# Nanobody variants against the flagellar export chaperone FliS from Tatumella

Target sequence: MKSMTGANAYATISVESAVLSASQSQLTTLLFEGALNALAQARLYIDDGNIKGKGPALSRAMNIIENGLKGPLLEWREDPLAAQLISLYDYMVFRLLQASLHNDAAAVSEAERLLKDITSGWKQSLQLPSGQEGSL

Starting nanobody, numbered sequentially along the chain: QVQLVESGGGLVQAGGSLRLSCAASGSVSNILAMGWYRQAPGKQREVVATSFGGRFTSYADSVKGRFTISRDNDKNTVDLQMNNLKPEDTADYYCRALVVESIFGFGDYWGQGTQVTVSS

Co-folded model of the target and the binder:
């Protein structure tokens, strides 16, 4: 008659505690990493033929990309760099929809590679001195 | 919440230089982007320059090569160095910041502006 095991409850509390303890500078990094983790899971599920795991993993990745990463840029879309990022995120979601429809692990891998490149560029940008010029 | 305060505007002769500064205060630890916009009387507000993450920059075509945006992460400021100013650069200049405030919450903030007048 237990509604929840101790291990399950502990795992839930640990995730919420990590999010609540993250600094403001870490929130964007958590979004990138969360999307990358979901993509890696989706790719493995597709490769293993695990239809039950595939859908939720792809949905989680697309939600983070659309609402967490793209959403804030929409008010800035007149800026050329923001517009480029929006287009890349839209392309990733398009490829992930193709992956869901056709069990296409290569489409997931492409979205994963693009997101890794953006994530690496973002992290490098935060570590470099101001005044240097770069593009994504 | 984030507050943005611009400074450094004024009157300058054509061909001159001016440096605008924008200071961010409040919950400033996760500013995703900062930028400069301008609005001349009777015209639409337009983007001038943007800094993403501290070093990735974007410029309007009309200011490339003349204006430089730079960000000081220690002071949470973004500056606009404006060189070779022209009368058409006359406008109110506004600072803007995009801030990540929670896992899916974002703030979009504007300063009150600083006037730049370029005389011929």
């Amino acid at each position: 008659m237990k509604s929840m095991t101790g291990a399950n409850a502990y795992a839930t509390i640990s995730v919420e505690s990590a999010v609540l303890s993250a600094s403001q500078s870490q929130l964007t990094t958590l979004l990138f990493e969360g999307a990358l983790n979901a993509l890696a899971q989706a790719r493995l599920y597709i490769d293993d033929g695990n239809i039950k795991g595939k859908g939720p993993a792809l949905s989680r990745a697309m939600n983070i990309i659309e609402n967490g990463l793209k959403g804030p840029l929409l008010e800035w879309r007149e800026d050329p760099l923001a517009a480029q990022l929006i287009s890349l995120y839209d392309y990733m979601v398009f490829r992930l929809l193709q992956a869901s429809l056709h069990n296409d692990a290569a489409a997931v891998s492409e979205a994963e590679r693009l997101l890794k490149d953006i994530t690496s560029g973002w992290k490098q940008s935060l570590q470099l001195p101001s005044g240097q010029e770069g593009s994504l | 919440q984030v507050q943005l305060v611009e400074s450094g505007g004024g009157l300058v002769q054509a061909g001159g230089s001016l440096r605008l500064s924008c200071a961010a205060s409040g919950s400033v630890s996760n500013i995703l982007a900062m930028g400069w916009y301008r609005q001349a009387p009777g015209k639409q507000r337009e983007v001038v320059a943007t800094s993403f993450g501290g070093r990735f920059t974007s410029y309007a075509d009309s200011v490339k090569g003349r204006f430089t945006i730079s960000r000081d992460n220690d002071k949470n400021t973004v500056d606009l160095q404006m060189n070779n100013l022209k009368p058409e650069d006359t406008a109110d200049y506004y600072c803007r910041a995009l801030v990540v405030e929670s896992i899916f919450g974002f703030g979009d903030y504007w300063g009150q502006g600083t006037q730049v007048t370029v005389s011929s």

All structures and binding effects here were computed rather than measured, and may be mistaken.

## 1. F106W

F106W increased predicted affinity over the starting design. In CDR3, the phenylalanine had rested on target P72, and the tryptophan covered G71 as well. Glycine leaves a helix surface exposed, which probably suited the broader ring. Although binder N30, R55 and F56 lost some contacts, this variant became the reference.

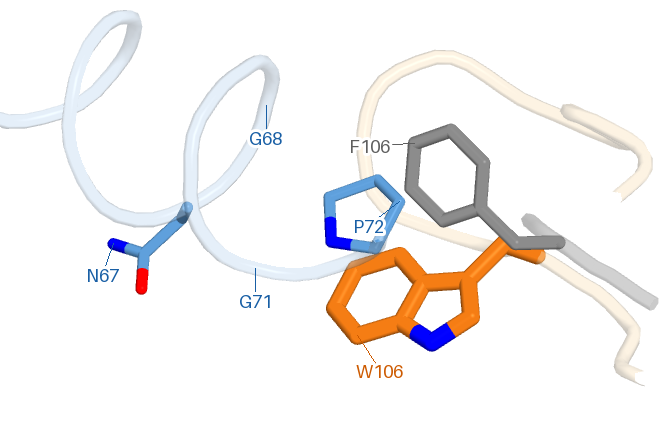
F106W beside target G71 and P72, with the old side chain gray, the new one orange and target residues blue. Dashes in these pictures mark polar contacts in a single prediction; the description keeps to bonds found in a majority of the models.

## 2. F56H and L98W

With F56H and L98W, predicted affinity decreased sharply, and no reliable pose emerged. F56 in CDR2 had lain against target G121 and S125, and L98 in CDR3 against target P72, L73 and W76. Tryptophan may have overfilled that hydrophobic site, or histidine may have been too polar at 56.

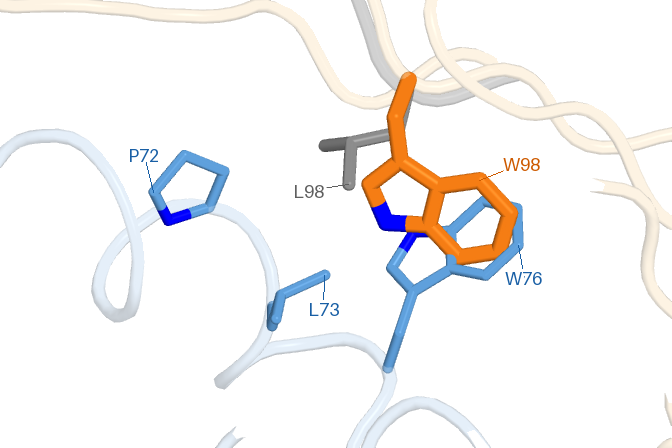
L98W overlaid on the reference pose near target P72, L73 and W76.

## 3. G53L and I103L

G53L with I103L left predicted affinity about level, so the reference stayed. In CDR2, G53 had only grazed the target, whereas leucine packed on target W122 and made a backbone hydrogen bond to S125. In CDR3, L103 kept isoleucine's contacts with target V15 and L31 but not E16. Binder F56 left target G121 and S125, perhaps offsetting the gains.

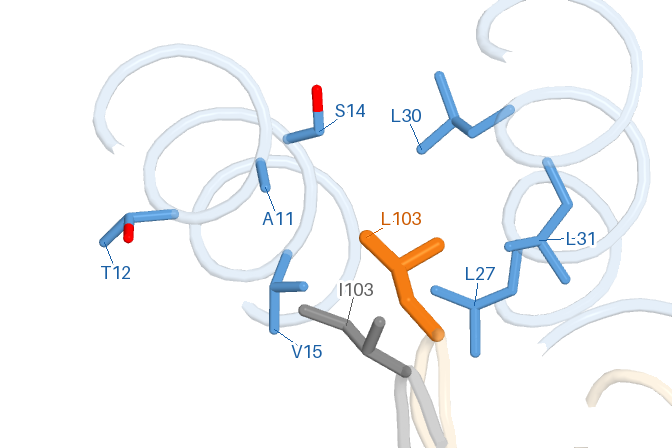
I103L near target V15, L27 and L31.

## 4. L32I and S58G

A large decrease in predicted affinity followed L32I and S58G, with no trustworthy pose. L32 in CDR1 had packed on target W122, and S58 in CDR2 had hydrogen-bonded to target D79. Glycine removed that hydroxyl, while isoleucine branches closer to the backbone and may have fitted the tryptophan less well.

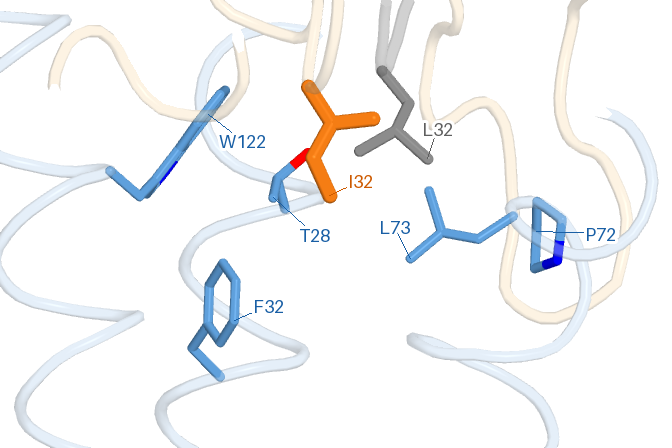
L32I near target P72, L73 and W122.

## 5. G54D and I103A

G54D and I103A decreased predicted affinity steeply and left the binding mode uncertain. G54 in CDR2 had skimmed target S125, and binder I103 had packed on target V15, E16 and L31. Alanine was probably too short to cover that patch, and aspartate may also have strained a turn that relied on glycine's flexibility.

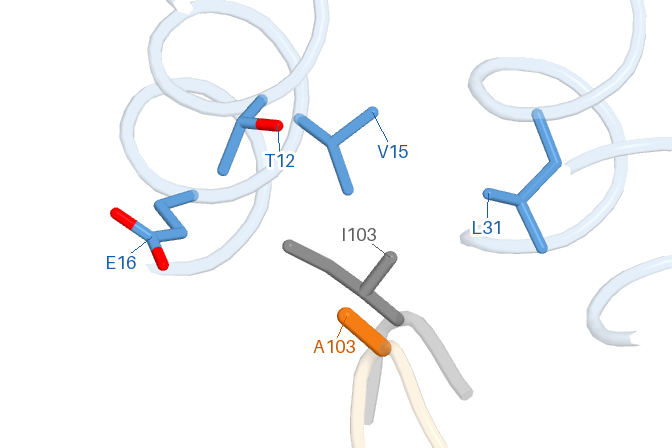
I103A overlaid on the reference pose near target V15, E16 and L31.

## 6. F52L and F104H

For F52L with F104H, predicted affinity decreased greatly, and the complex could not be modelled reliably. F52 in CDR2 had packed on target D79, L81 and A82, and F104 in CDR3 on target N63, I64, N67 and G68. A smaller or more polar side chain plausibly covered these surfaces poorly, though neither change was tested alone.

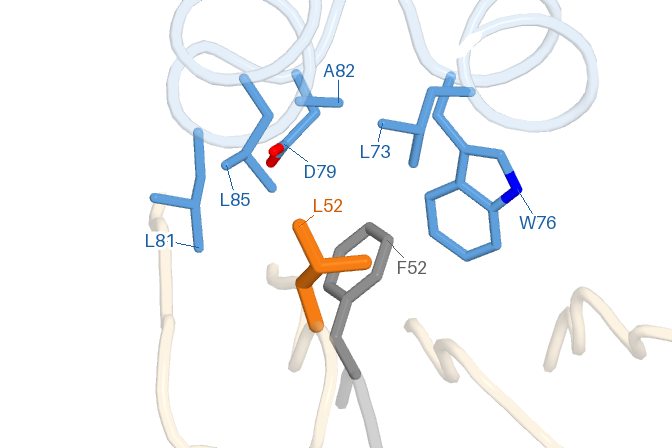
F52L near target D79, L81 and A82.

## 7. M34K and E101M

The variant carrying M34K and E101M showed a severe decrease in predicted affinity and had no dependable pose. M34 in CDR1 had scarcely met target W76, and E101 in CDR3 had only brushed target L27, so contacts explained little. This methionine usually points into a nanobody's core, where a charged lysine could disturb the fold.

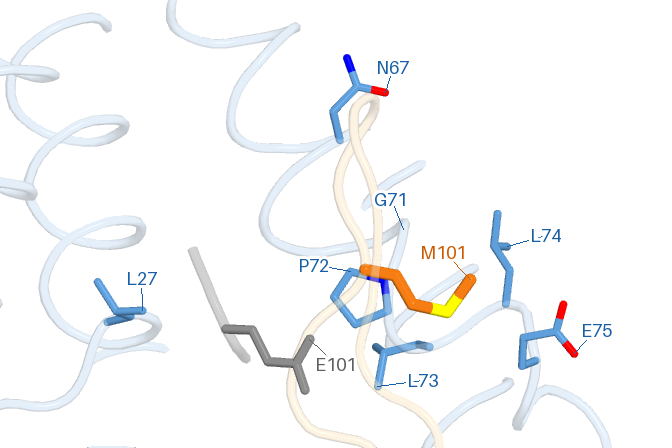
E101M overlaid on the reference pose near target L27, G71 and P72.

## 8. I31Y, R96T and I103L

Together, I31Y, R96T and I103L decreased predicted affinity heavily, leaving the pose unresolved. I31 in CDR1 had made no consistent contact, and I103L had been tolerated in variant 3. That made R96T, in CDR3, the likeliest cause. The arginine had formed a salt bridge with target E78, hydrogen-bonded to the E75 backbone and packed on W76, roles for which threonine lacks the charge and reach.

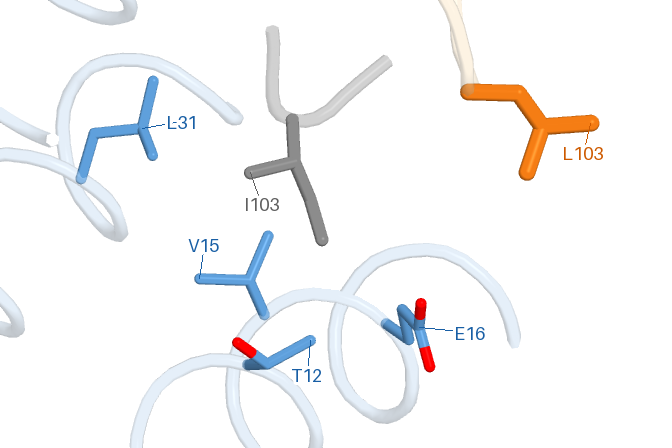
I103L overlaid on the reference pose near target V15, E16 and L31.

## 9. S102I and F104S

Predicted affinity decreased drastically with S102I and F104S, and no convincing pose was found. S102 in CDR3 had hardly touched target L27. Serine at 104 removed the ring that had lain along the target helix from N63 to G68. As in variant 6, losing this phenylalanine was a plausible but unisolated cause.

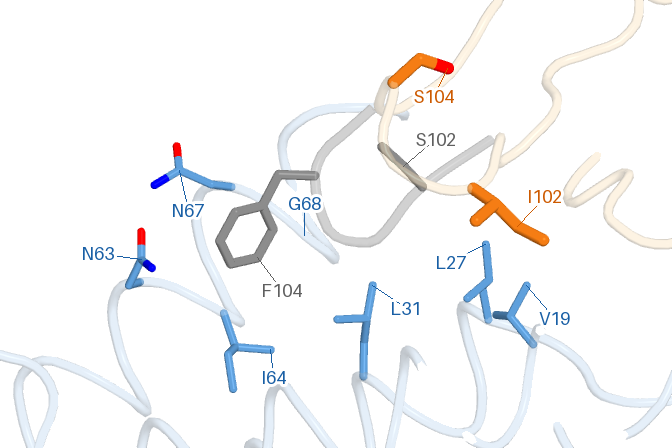
F104S and S102I overlaid on the reference pose near target L27, I64, N67 and G68.

## 10. N30D and I103L

N30D with I103L increased predicted affinity, and both entered the reference. In CDR1, N30 had packed on target L27 and hydrogen-bonded to its backbone. D30 packed on target Q24 and S25 and hydrogen-bonded to T28 and to the backbones of Q24, L27 and T28. These residues begin a helix, where exposed amide groups and the helix dipole tend to favor a carboxylate. Binder L103 kept target L31 and exchanged V15 and E16 for V19, a more uniformly hydrophobic setting. Either change could have contributed.

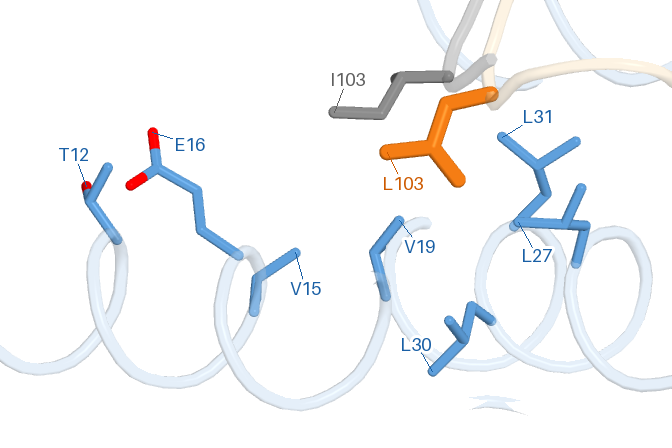
I103L near target V15, V19 and L31.

## 11. S29G, F56L and V100I

An increase in predicted affinity came with S29G, F56L and V100I, making this the new reference. Position 29 in CDR1 stayed in faint contact with target Q24. In CDR3, the larger I100 retained target L27 and reached P72. Binder F56 had packed on target L81, G121 and L136, whereas L56 settled on S125 with a backbone hydrogen bond. Binder F52, G54 and R55 also gained backbone hydrogen bonds to S125, suggesting a better-seated CDR2, although no change could be credited individually.

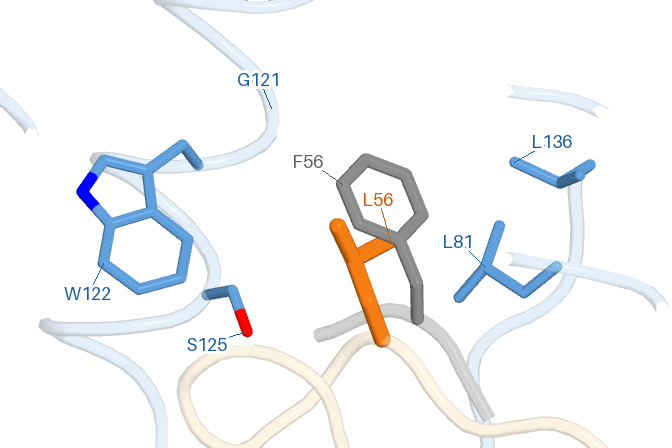
F56L near target L81, G121, S125 and L136.

## 12. G29L and S58T

G29L and S58T brought a large decrease in predicted affinity and were dropped. Binder position 29 lost its faint contact with target Q24. T58 hydrogen-bonded to target D79, which S58 had only grazed in the reference, while binder L56 lost its backbone bond to target S125. These modest shifts did not explain the size of the decrease.

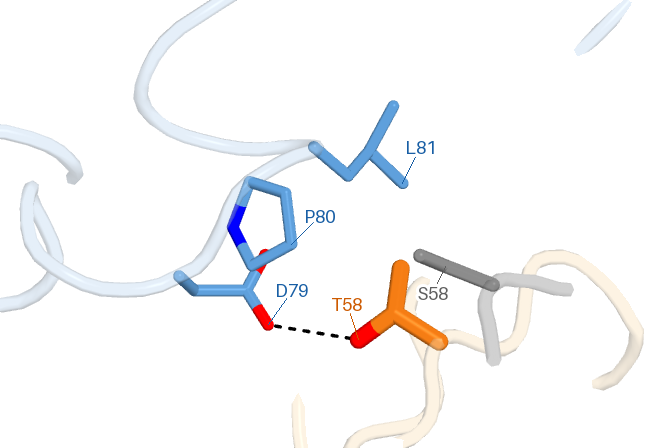
S58T near target D79, P80 and L81.

## 13. Y59F and L98Y

Y59F with L98Y strongly decreased predicted affinity and yielded no credible pose. Y59 in CDR2 had no lasting target contact, while binder L98 had nestled against target P72, L73 and W76. Together with variant 2, this suggested too little room at 98 for an aromatic ring, though both variants carried another change.

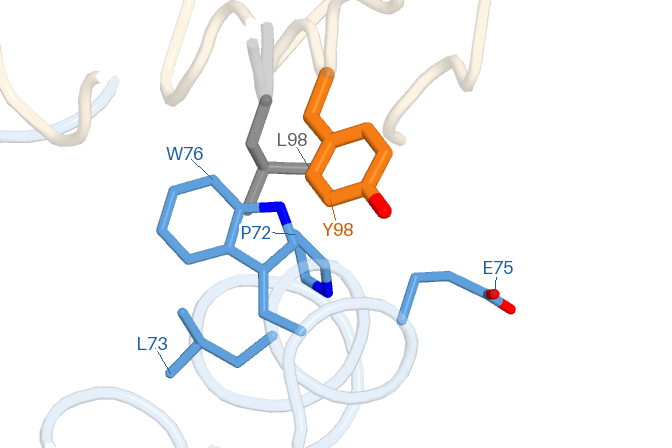
L98Y near target P72, L73 and W76.

## 14. D30L and T57L

After D30L and T57L, predicted affinity decreased substantially, so neither was kept. Position 57 in CDR2 made no steady contact with either side chain. Binder L30 touched target L126 but gave up aspartate's packing on Q24, S25 and L27 and its hydrogen bonds to T28. Losing that polar anchor was the likelier explanation.

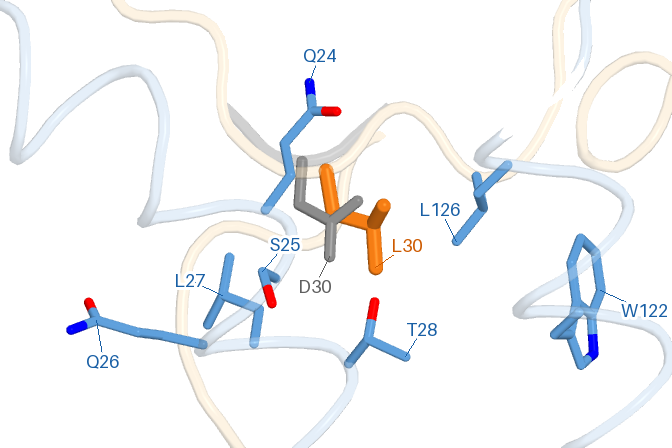
D30L near target Q24, S25, L27, T28 and L126.

## 15. W106Y

W106Y left predicted affinity essentially unchanged, and tryptophan was retained. Tyrosine covered the same target residues, G71 and P72, and binder N73 gained a backbone hydrogen bond to target Q24. Both tyrosine and tryptophan extend farther than the original phenylalanine, which may be what this surface needed.

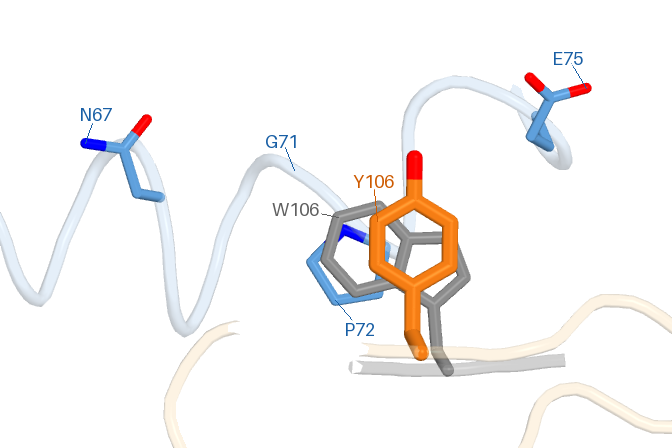
W106Y near target G71 and P72.

## 16. G53L

On its own, G53L decreased predicted affinity, and glycine stayed. Leucine packed on target L85 and W122 and made a backbone hydrogen bond to S125, where glycine had made little contact. However, binder L32 lost target W122, and binder F52 and G54 lost their backbone bonds to S125. The added bulk apparently displaced its neighbors, a trade that had come out even in variant 3, with I103L and an earlier CDR2.

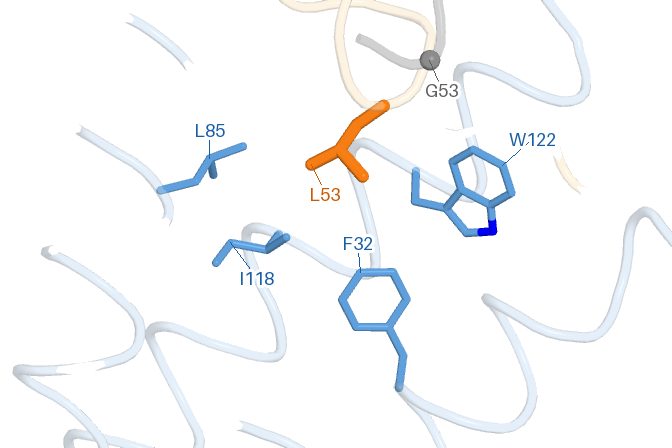
G53L near target L85 and W122, with the reference binder overlaid on the variant's pose.

## The final design

Variant 11 was the best overall, carrying S29G, N30D, F56L, V100I, I103L and F106W. Its predicted affinity was far higher than the starting design's, and its interface was modelled with confidence.

Final sequence: QVQLVESGGGLVQAGGSLRLSCAASGSVGDILAMGWYRQAPGKQREVVATSFGGRLTSYADSVKGRFTISRDNDKNTVDLQMNNLKPEDTADYYCRALVIESLFGWGDYWGQGTQVTVSS

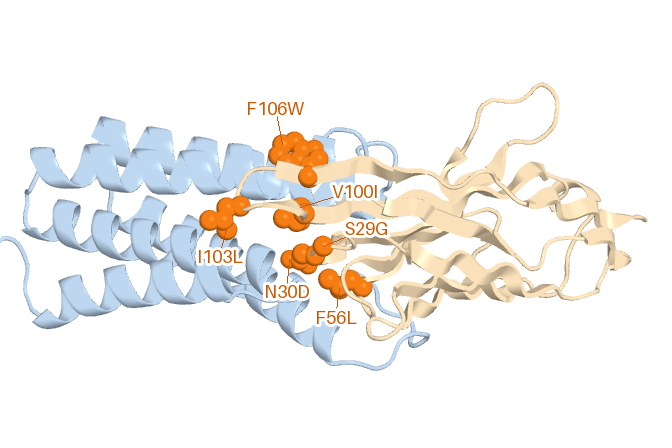
The final complex, with the target pale blue, the binder pale orange and side chains that differ from the start as orange spheres.

## What the predictions favor against FliS

The predictions favored a hydrophobic CDR3: leucine at 98 against target P72, L73 and W76, isoleucine at 100 against L27 and P72, and leucine at 103 against V19 and L31. Aromatic rings suited the glycine-bearing helix surface, with phenylalanine at 104 over target I64, N67 and G68, and tryptophan or tyrosine at 106 over G71 and P72.

Polar anchors complemented this packing. Binder D30 capped the target helix near T28, binder R96 and framework Y37 engaged target E78, and binder T50 hydrogen-bonded to target D79. The favored CDR2 kept F52 on target L73, L81 and A82, glycines at 53 and 54, and leucine at 56, with its backbone bonded to target S125. Binder L32 covered target W122.

The predictions argued against bulk at 53 in this CDR2. Less firmly, because the changes came in combinations, they disfavored aromatics at 98, alanine at 103, lysine at 34, leucine at 30, and replacing F52, R96 or F104.